Redesigning a nanobody against the serine-protein kinase RsbW

The starting design is a 118-residue nanobody modeled against a mostly helical surface of RsbW, a serine-protein kinase from Verrucomicrobiota. All structures and binding effects here are computed estimates, untested by experiment.

Target sequence: MKKQTVEFSSHTANLALMRNCVRKFLNSYPFSERERLLMVLGVDEACTNVIRYAYRLRDDQFISLHLEGLRKCVRLRVRDYGEQVLPNQMKGRSHDMIKPGGLGLFLIRNAFDEVDYVHKRRGTELVLTKNLGS

Starting nanobody: QVQLQESGGGLVQAGGSLRLSCAASGTVEGIILMGWYRQAPGKERELVAGITSDGIRDYADSVKSRFTISRDNAKNTVYLQMNSLKPEDTAVYYCAAYGATPRPSRYWGQGTQVTVSS

Predicted starting complex, target first:
Amino acid sequence: MKKQTVEFSSHTANLALMRNCVRKFLNSYPFSERERLLMVLGVDEACTNVIRYAYRLRDDQFISLHLEGLRKCVRLRVRDYGEQVLPNQMKGRSHDMIKPGGLGLFLIRNAFDEVDYVHKRRGTELVLTKNLGS
Amino acid sequence: QVQLQESGGGLVQAGGSLRLSCAASGTVEGIILMGWYRQAPGKERELVAGITSDGIRDYADSVKSRFTISRDNAKNTVYLQMNSLKPEDTAVYYCAAYGATPRPSRYWGQGTQVTVSS
């Protein structure tokens, strides 16, 4: 099975646990050490932004991390159930709800080949894809 | 601990150029990317440009053809060359860095004012 789900409370102490889970998952794939480091840090930044902005530093909420190995890529999903910002008056079709900060977004974009924020009925799912062998 | 020091801000006429510098000192070995933010009066802080330690660059759409970020690895310094400046570029510009070791940390400079007069 090429799927793993990890749930943890929105307490910042759990970020170290999350980093270890992502690192272990990525060690099964032929990424360079730099690629793995950037992906771990990108997910760390994403989870930190969920805690700070979607959950407003509440530590009793949940973050779900879904890790999936596919034939040509890995896909990591960060799921939150926090505040969404987008009322209908925002005109774009972009997924611009809870985003990492500017340099954090640059980190995530540098770490992953595709970055998608998916609006859910409650909360947001950040979908991160890294191609194998590209 | 990393310290960031900006320089190069000032007053310039529209159409002119400025070059900002940000020197990093302290435990700089863990820095994996650096960049520039700006914050105009009454607006949210926004990323302007970023550069990784191995030279990959990214820019905000609003500045992409006019600004260039570069890095001098020997000096742990990043530069922002700002050409064809417009009044809307008026802001406080902040240097930022993201360090990976010993743990993920974000660092900020004090900011430098850039004012573009019409």

Numbering runs sequentially along each chain rather than by an antibody scheme. The nanobody's framework residues Y37 and L47 rest on target G102 and L103, with Y37 hydrogen bonding to the L103 backbone. CDR1 sets L33 against target L103 and L107, while CDR2 covers target F106 and forms a salt bridge to R34. CDR3 reaches target R19, L37, L41, E45 and L107. Each mutant is built on the best design so far, the incumbent, and compared with it. Substitutions always refer to the nanobody.

We begin with D54G/S105G. D54 in CDR2 forms the salt bridge with target R34, while S105 in CDR3 has no steady contact. Engineered into the incumbent, the pair is predicted to loosen binding. The mutant has no reliable pose. Removing a charge and making two loops more flexible could both matter, but their effects cannot be separated.

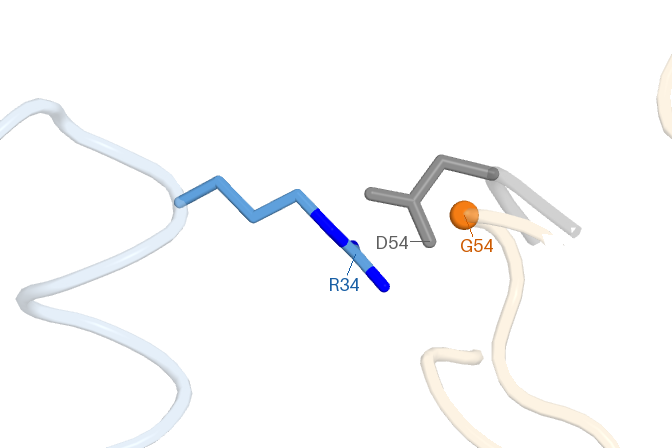
D54G is shown with target R34, with the old side chain gray, the new one orange and target residues blue, as in every close-up. Here and below, any dashes link polar atoms that lie close in one sampled model; the text follows the consensus of the predictions, so the two can differ.

In G30D/T52S/A100L, G30 in CDR1 starts without a steady partner, T52 in CDR2 lies against target F106, and A100 in CDR3 meets target L37. Set against the incumbent, this mutant is a weaker predicted binder. Its placement is uncertain, so we can only suggest that serine offers F106 less surface or that leucine crowds the space alanine occupied.

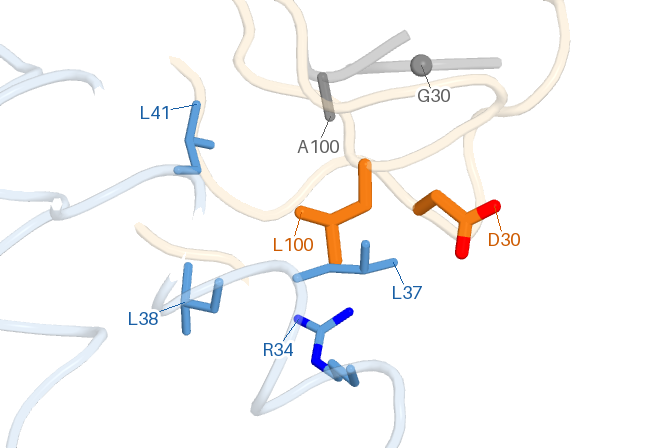
A100L and G30D are shown with target R34, L37, L38 and L41.

D58L/A100L replaces a CDR2 aspartate lying on target F106 and the same alanine beside target L37. Predicted binding trails that of the incumbent, again without a dependable pose. Leucine should suit an aromatic neighbor such as F106, so suspicion falls on the recurring A100L.

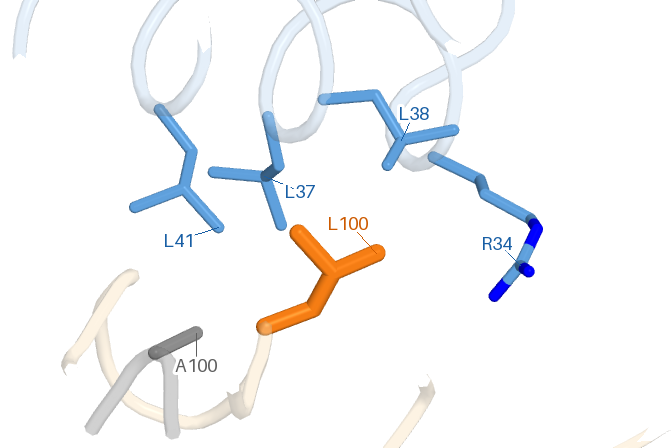
A100L is shown with target R34, L37, L38 and L41.

L33V/I56K shortens the CDR1 leucine on target L103 and L107 and replaces a CDR2 isoleucine that grazes target F106 and N110. According to the structural model, the pair leaves binding about the same. V33 keeps target L103 and trades L107 for F106, while K56 remains peripheral. Exchanging one hydrophobic contact for another plausibly evens out, and the incumbent stays.

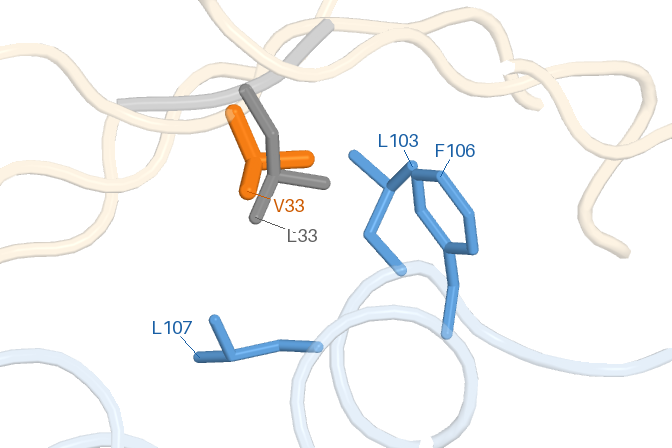
L33V is shown with target L103, F106 and L107.

G30D/A100L changes the glycine without a steady partner and the alanine against target L37. The model says this weakens the interface. D30 finds no lasting contact, while L100 spreads across target R34, L37 and L38. The pose shifts, bringing nanobody Y98 against target E45 and breaking the bridge from nanobody D54 to target R34. The larger side chain may be pushing the nanobody out of position even as it touches more of the helix.

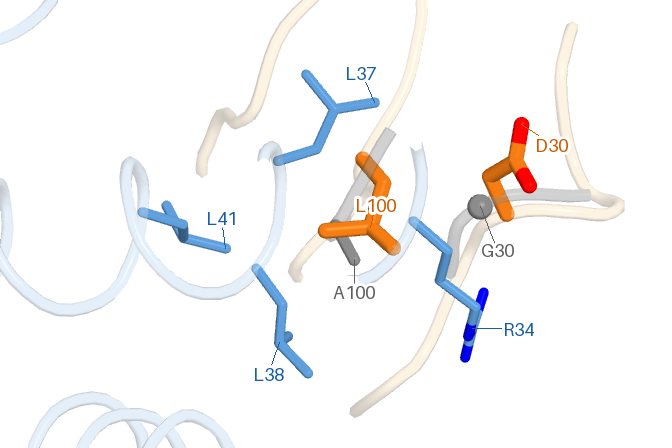
A100L and G30D are shown with target R34, L37, L38 and L41, with the old binder laid onto the new pose.

G50K/I56V/A97H alters three residues that make only glancing contact: G50 with target F106, I56 with F106 and N110, and A97 with L103. Introduced into the incumbent, these substitutions are expected to loosen binding greatly. No credible pose emerges. Lysine and histidine put polar bulk beside hydrophobic target residues, where glycine and alanine may have been leaving necessary room.

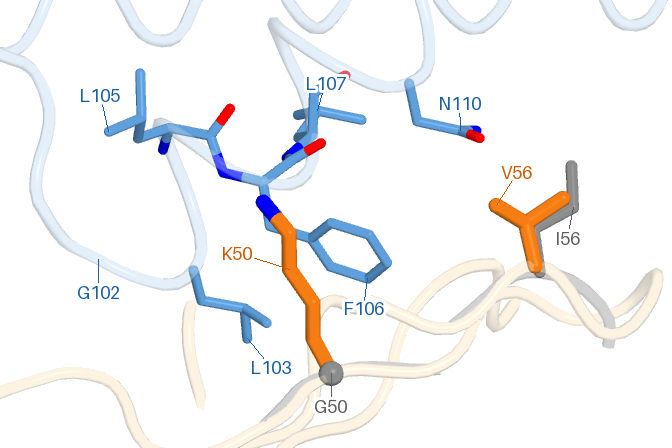
G50K and I56V are shown with target G102, L103, L105, F106, L107 and N110, with the mutant laid onto the earlier design's pose.

G30D/I56K/D58L combines changes at the unengaged G30, at I56 on the edge of target F106 and N110, and at D58 against F106. Compared with the incumbent, this mutant is a stronger predicted binder, and all three substitutions carry forward. K56 hydrogen bonds to target N110, L58 lies on F106, and D30 still has no steady partner. Nanobody I32 gains contact with target L41, and Y98 with target L103 and the G104 backbone.

A nonpolar neighbor for the phenyl ring and a donor for the asparagine are plausible gains, though neither is isolated. The bridge from nanobody D54 to target R34 disappears here too, so its loss alone is unlikely to explain the earlier setbacks.

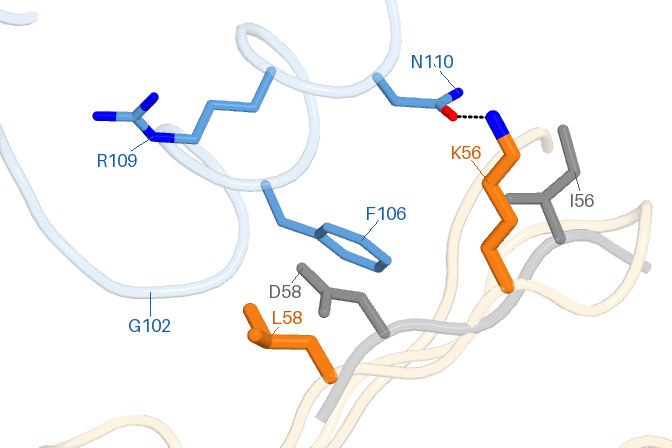
D58L and I56K are shown with target G102, F106, R109 and N110.

Next is I32L/G50Y/S53D. I32 in CDR1 nestles against target L38, L41 and L107, G50 skims target L103 and F106, and S53 in CDR2 hydrogen bonds to target R34. Predicted binding falls far behind that of the incumbent, and the pose is unresolved. Aspartate should complement arginine, so a likelier cause is bulk at position 50, as with lysine earlier, or the altered branching at 32.

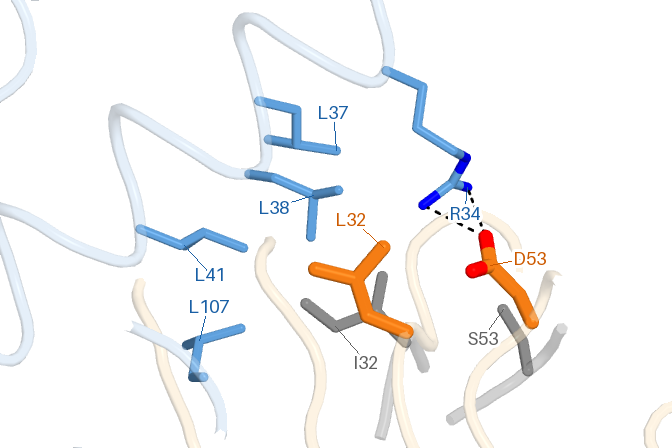
I32L and S53D are shown with target R34, L37, L38, L41 and L107.

I51V/K56T trims a CDR2 isoleucine that brushes target F106 and replaces the lysine bonded to target N110. According to the structural model, binding decreases sharply, with no trustworthy pose. Threonine may be too short to reach N110, but the starting design manages without that bond, so the known contacts do not explain so large a drop.

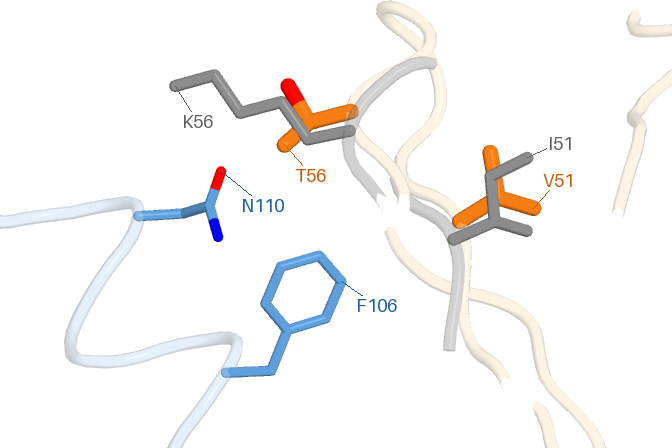
K56T and I51V are shown with target F106 and N110.

S53D/R106Q replaces the serine bonded to target R34 and a CDR3 arginine that pairs with target E45 while sitting near the positive target R52. The model says the interface strengthens, and this mutant becomes the incumbent. D53 forms a salt bridge with target R34, and Q106 only grazes target L103.

The pose shifts: nanobody D54 regains its bridge and A100 meets target L41, while L33 leaves target F106 and Y98 leaves target L103 and G104. Better charge pairing at R34 and relief of repulsion near R52 could together outweigh the lost bridge to E45.

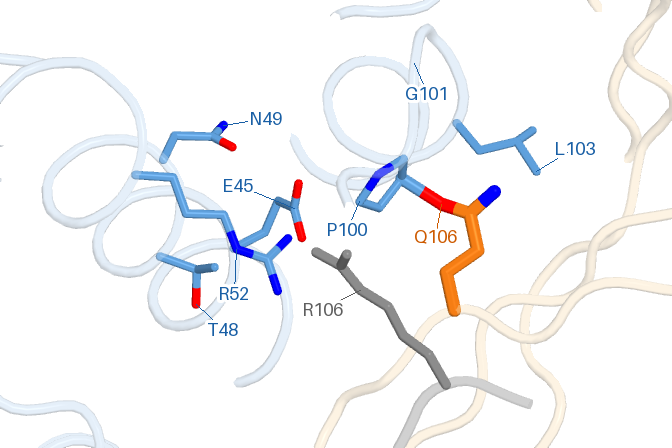
R106Q is shown with target E45, T48, N49, R52, P100, G101 and L103.

R57K/Y59W changes CDR2 residues in slight contact with target F106 and M90, respectively. Built into the incumbent, the pair is predicted to preserve binding. K57 still brushes target F106, W59 has no steady partner, and nanobody L33 regains F106. These conservative swaps probably lie too far toward the edge to matter, and neither is kept.

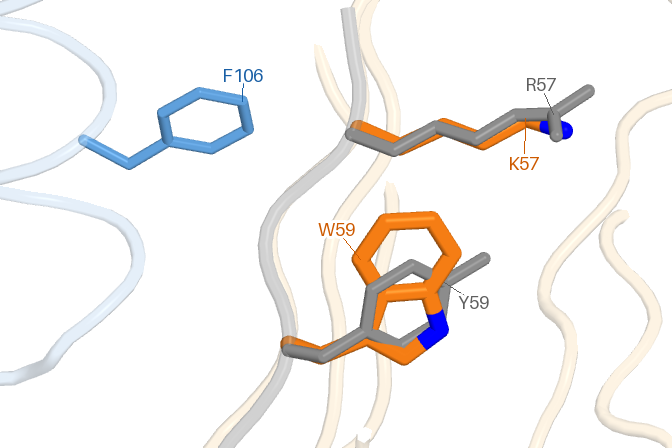
R57K and Y59W are shown with target F106.

I32P/L33V changes neighbors in CDR1, where I32 now rests on target L41 and L107, and L33 on target L103 and L107. Set against the incumbent, the mutant is a stronger predicted binder and takes its place. In a shifted pose, P32 adds target L38 and V33 adds target F106, each keeping its previous partners. Compact side chains may let the loop settle across both helices, with proline restraining its backbone. The earlier L33V mutant had a different background and partner substitution, so it cannot assign the credit to proline.

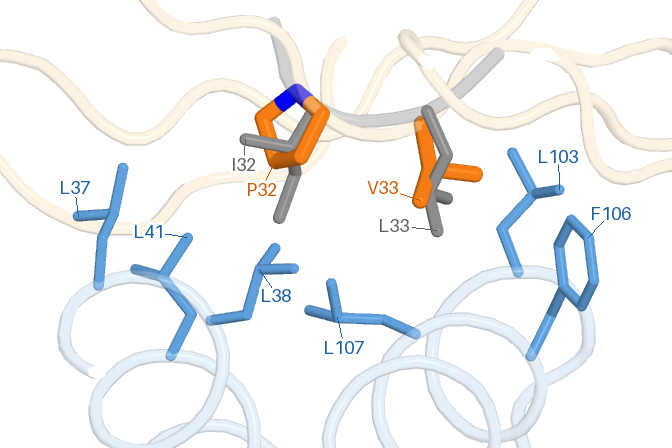
L33V and I32P are shown with target L37, L38, L41, L103, F106 and L107.

A100L/R103L replaces two CDR3 residues, the alanine now against target L41 and an arginine that skims target R19. Modeled binding trails that of the incumbent. L100 covers target L37, L38 and L41, while the nanobody's new L103 has no steady partner. Nanobody Y98 gains target L103, but P32 loses target L107 and P104 loses target D44. Again, bulk at 100 seems to disturb the fit elsewhere.

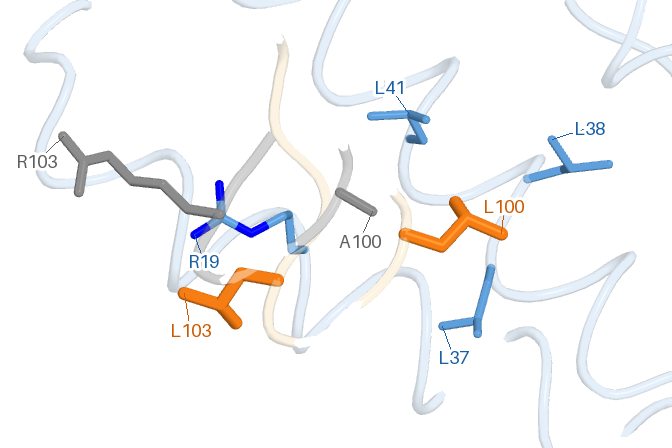
A100L and R103L are shown with target R19, L37, L38 and L41.

G99D/A100L/R103L repeats those changes beside target L41 and R19 and also replaces a CDR3 glycine with no steady contact. According to the structural model, binding decreases. D99 grazes target L41, L100 covers the same leucines, and nanobody L103 brushes target R19. Nanobody D30 gains a bridge to target R34 and Y98 meets target L103, yet P32 again leaves target L107. Every mutant containing A100L has fared worse, which implicates it although it never appears alone.

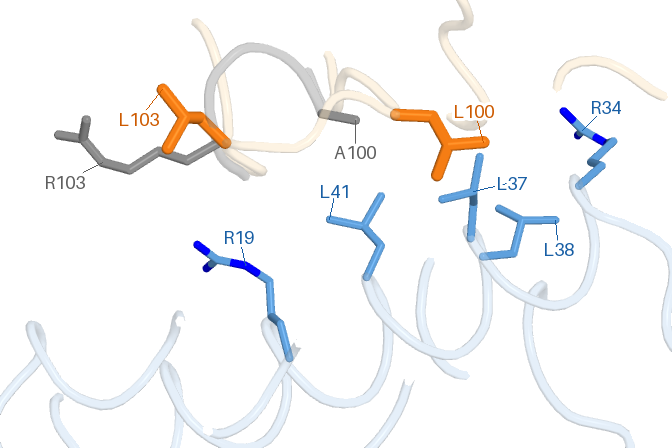
A100L and R103L are shown with target R19, R34, L37, L38 and L41.

In I51W/Y98I, the original I51 is at the fringe of target F106, while Y98 in CDR3 lies against target E45 and L107 and hydrogen bonds to E45. The model says the interface weakens. W51 stays peripheral, I98 meets target L103 and L107, and nanobody P32 loses L107. Tyrosine probably suits this boundary because its ring serves the leucine and its hydroxyl the glutamate, whereas isoleucine offers only nonpolar contact.

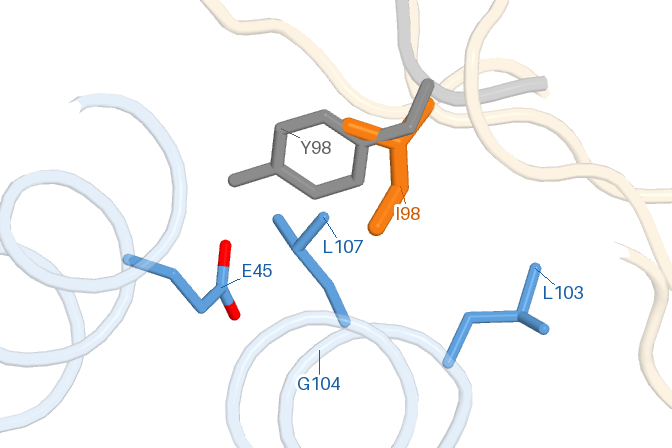
Y98I is shown with target E45, L103, G104 and L107.

P104W/Q106M replaces the CDR3 proline seated against target R19, L41 and D44, and the glutamine grazing target L103. Engineered into the incumbent, the pair is predicted to loosen binding substantially. The pose shifts and W104 retains only a glancing contact with target D44. M106 settles against target L103 and nanobody D54 against target R34, but P32 loses target L107. Tryptophan likely fits poorly where proline sat, and the loop also loses proline's rigidity.

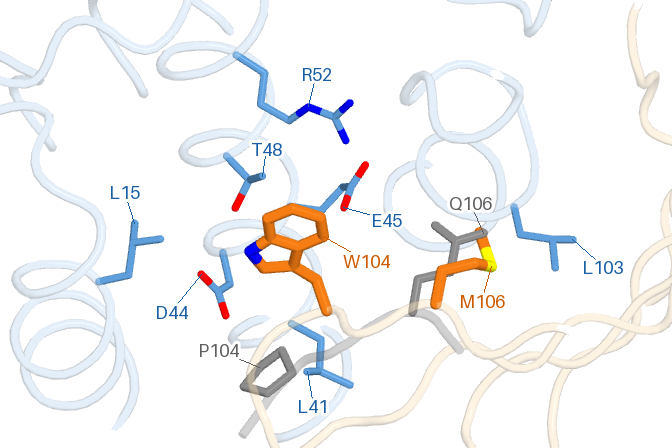
P104W and Q106M are shown with target L15, L41, D44, E45, T48, R52 and L103.

I51L/D53M changes the isoleucine brushing target F106 and the aspartate paired with target R34. Relative to the incumbent, this mutant is a weaker predicted binder. L51 remains marginal, and M53 lies against target R34 and L37. Nanobody K56 adds contact with target N110, while P32 loses target L107. Methionine's nonpolar contact apparently does not replace the charge pairing.

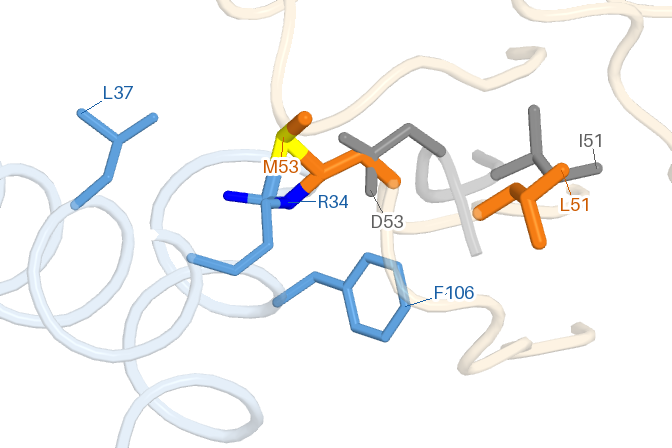
D53M and I51L are shown with target R34, L37 and F106.

The best design overall carries G30D/I32P/L33V/S53D/I56K/D58L/R106Q. It is predicted to bind far better than the starting nanobody, although confidence in its modeled interface is only moderate.

Final nanobody: QVQLQESGGGLVQAGGSLRLSCAASGTVEDIPVMGWYRQAPGKERELVAGITDDGKRLYADSVKSRFTISRDNAKNTVYLQMNSLKPEDTAVYYCAAYGATPRPSQYWGQGTQVTVSS

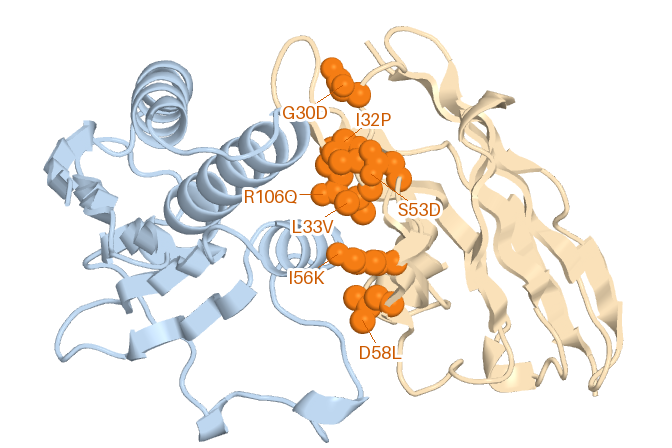
The final complex is shown with the target pale blue, the nanobody pale orange and side chains that differ from the start as orange spheres.

For this target, the predictions favor a close hydrophobic fit bordered by matched polar groups. Nanobody P32 and V33 provide compact cover for target L38, L41, L103, F106 and L107. Framework Y37 and L47 hold the region around target L103, and nanobody T52 and L58 cover F106. Around this core, the favored choices are an acid at nanobody position 53 for target R34, a long hydrogen-bond donor at 56 for target N110, tyrosine at 98 for target E45 and L107, and neutral glutamine at 106 in place of an arginine near target R52.

The predictions also favor keeping nanobody G50 and A100 small and retaining P104 against target R19, L41 and D44. They argue against adding bulk at those positions or replacing the polar groups at 53 and 98 with purely hydrophobic ones. Because the substitutions came in groups, each single-position preference remains an inference.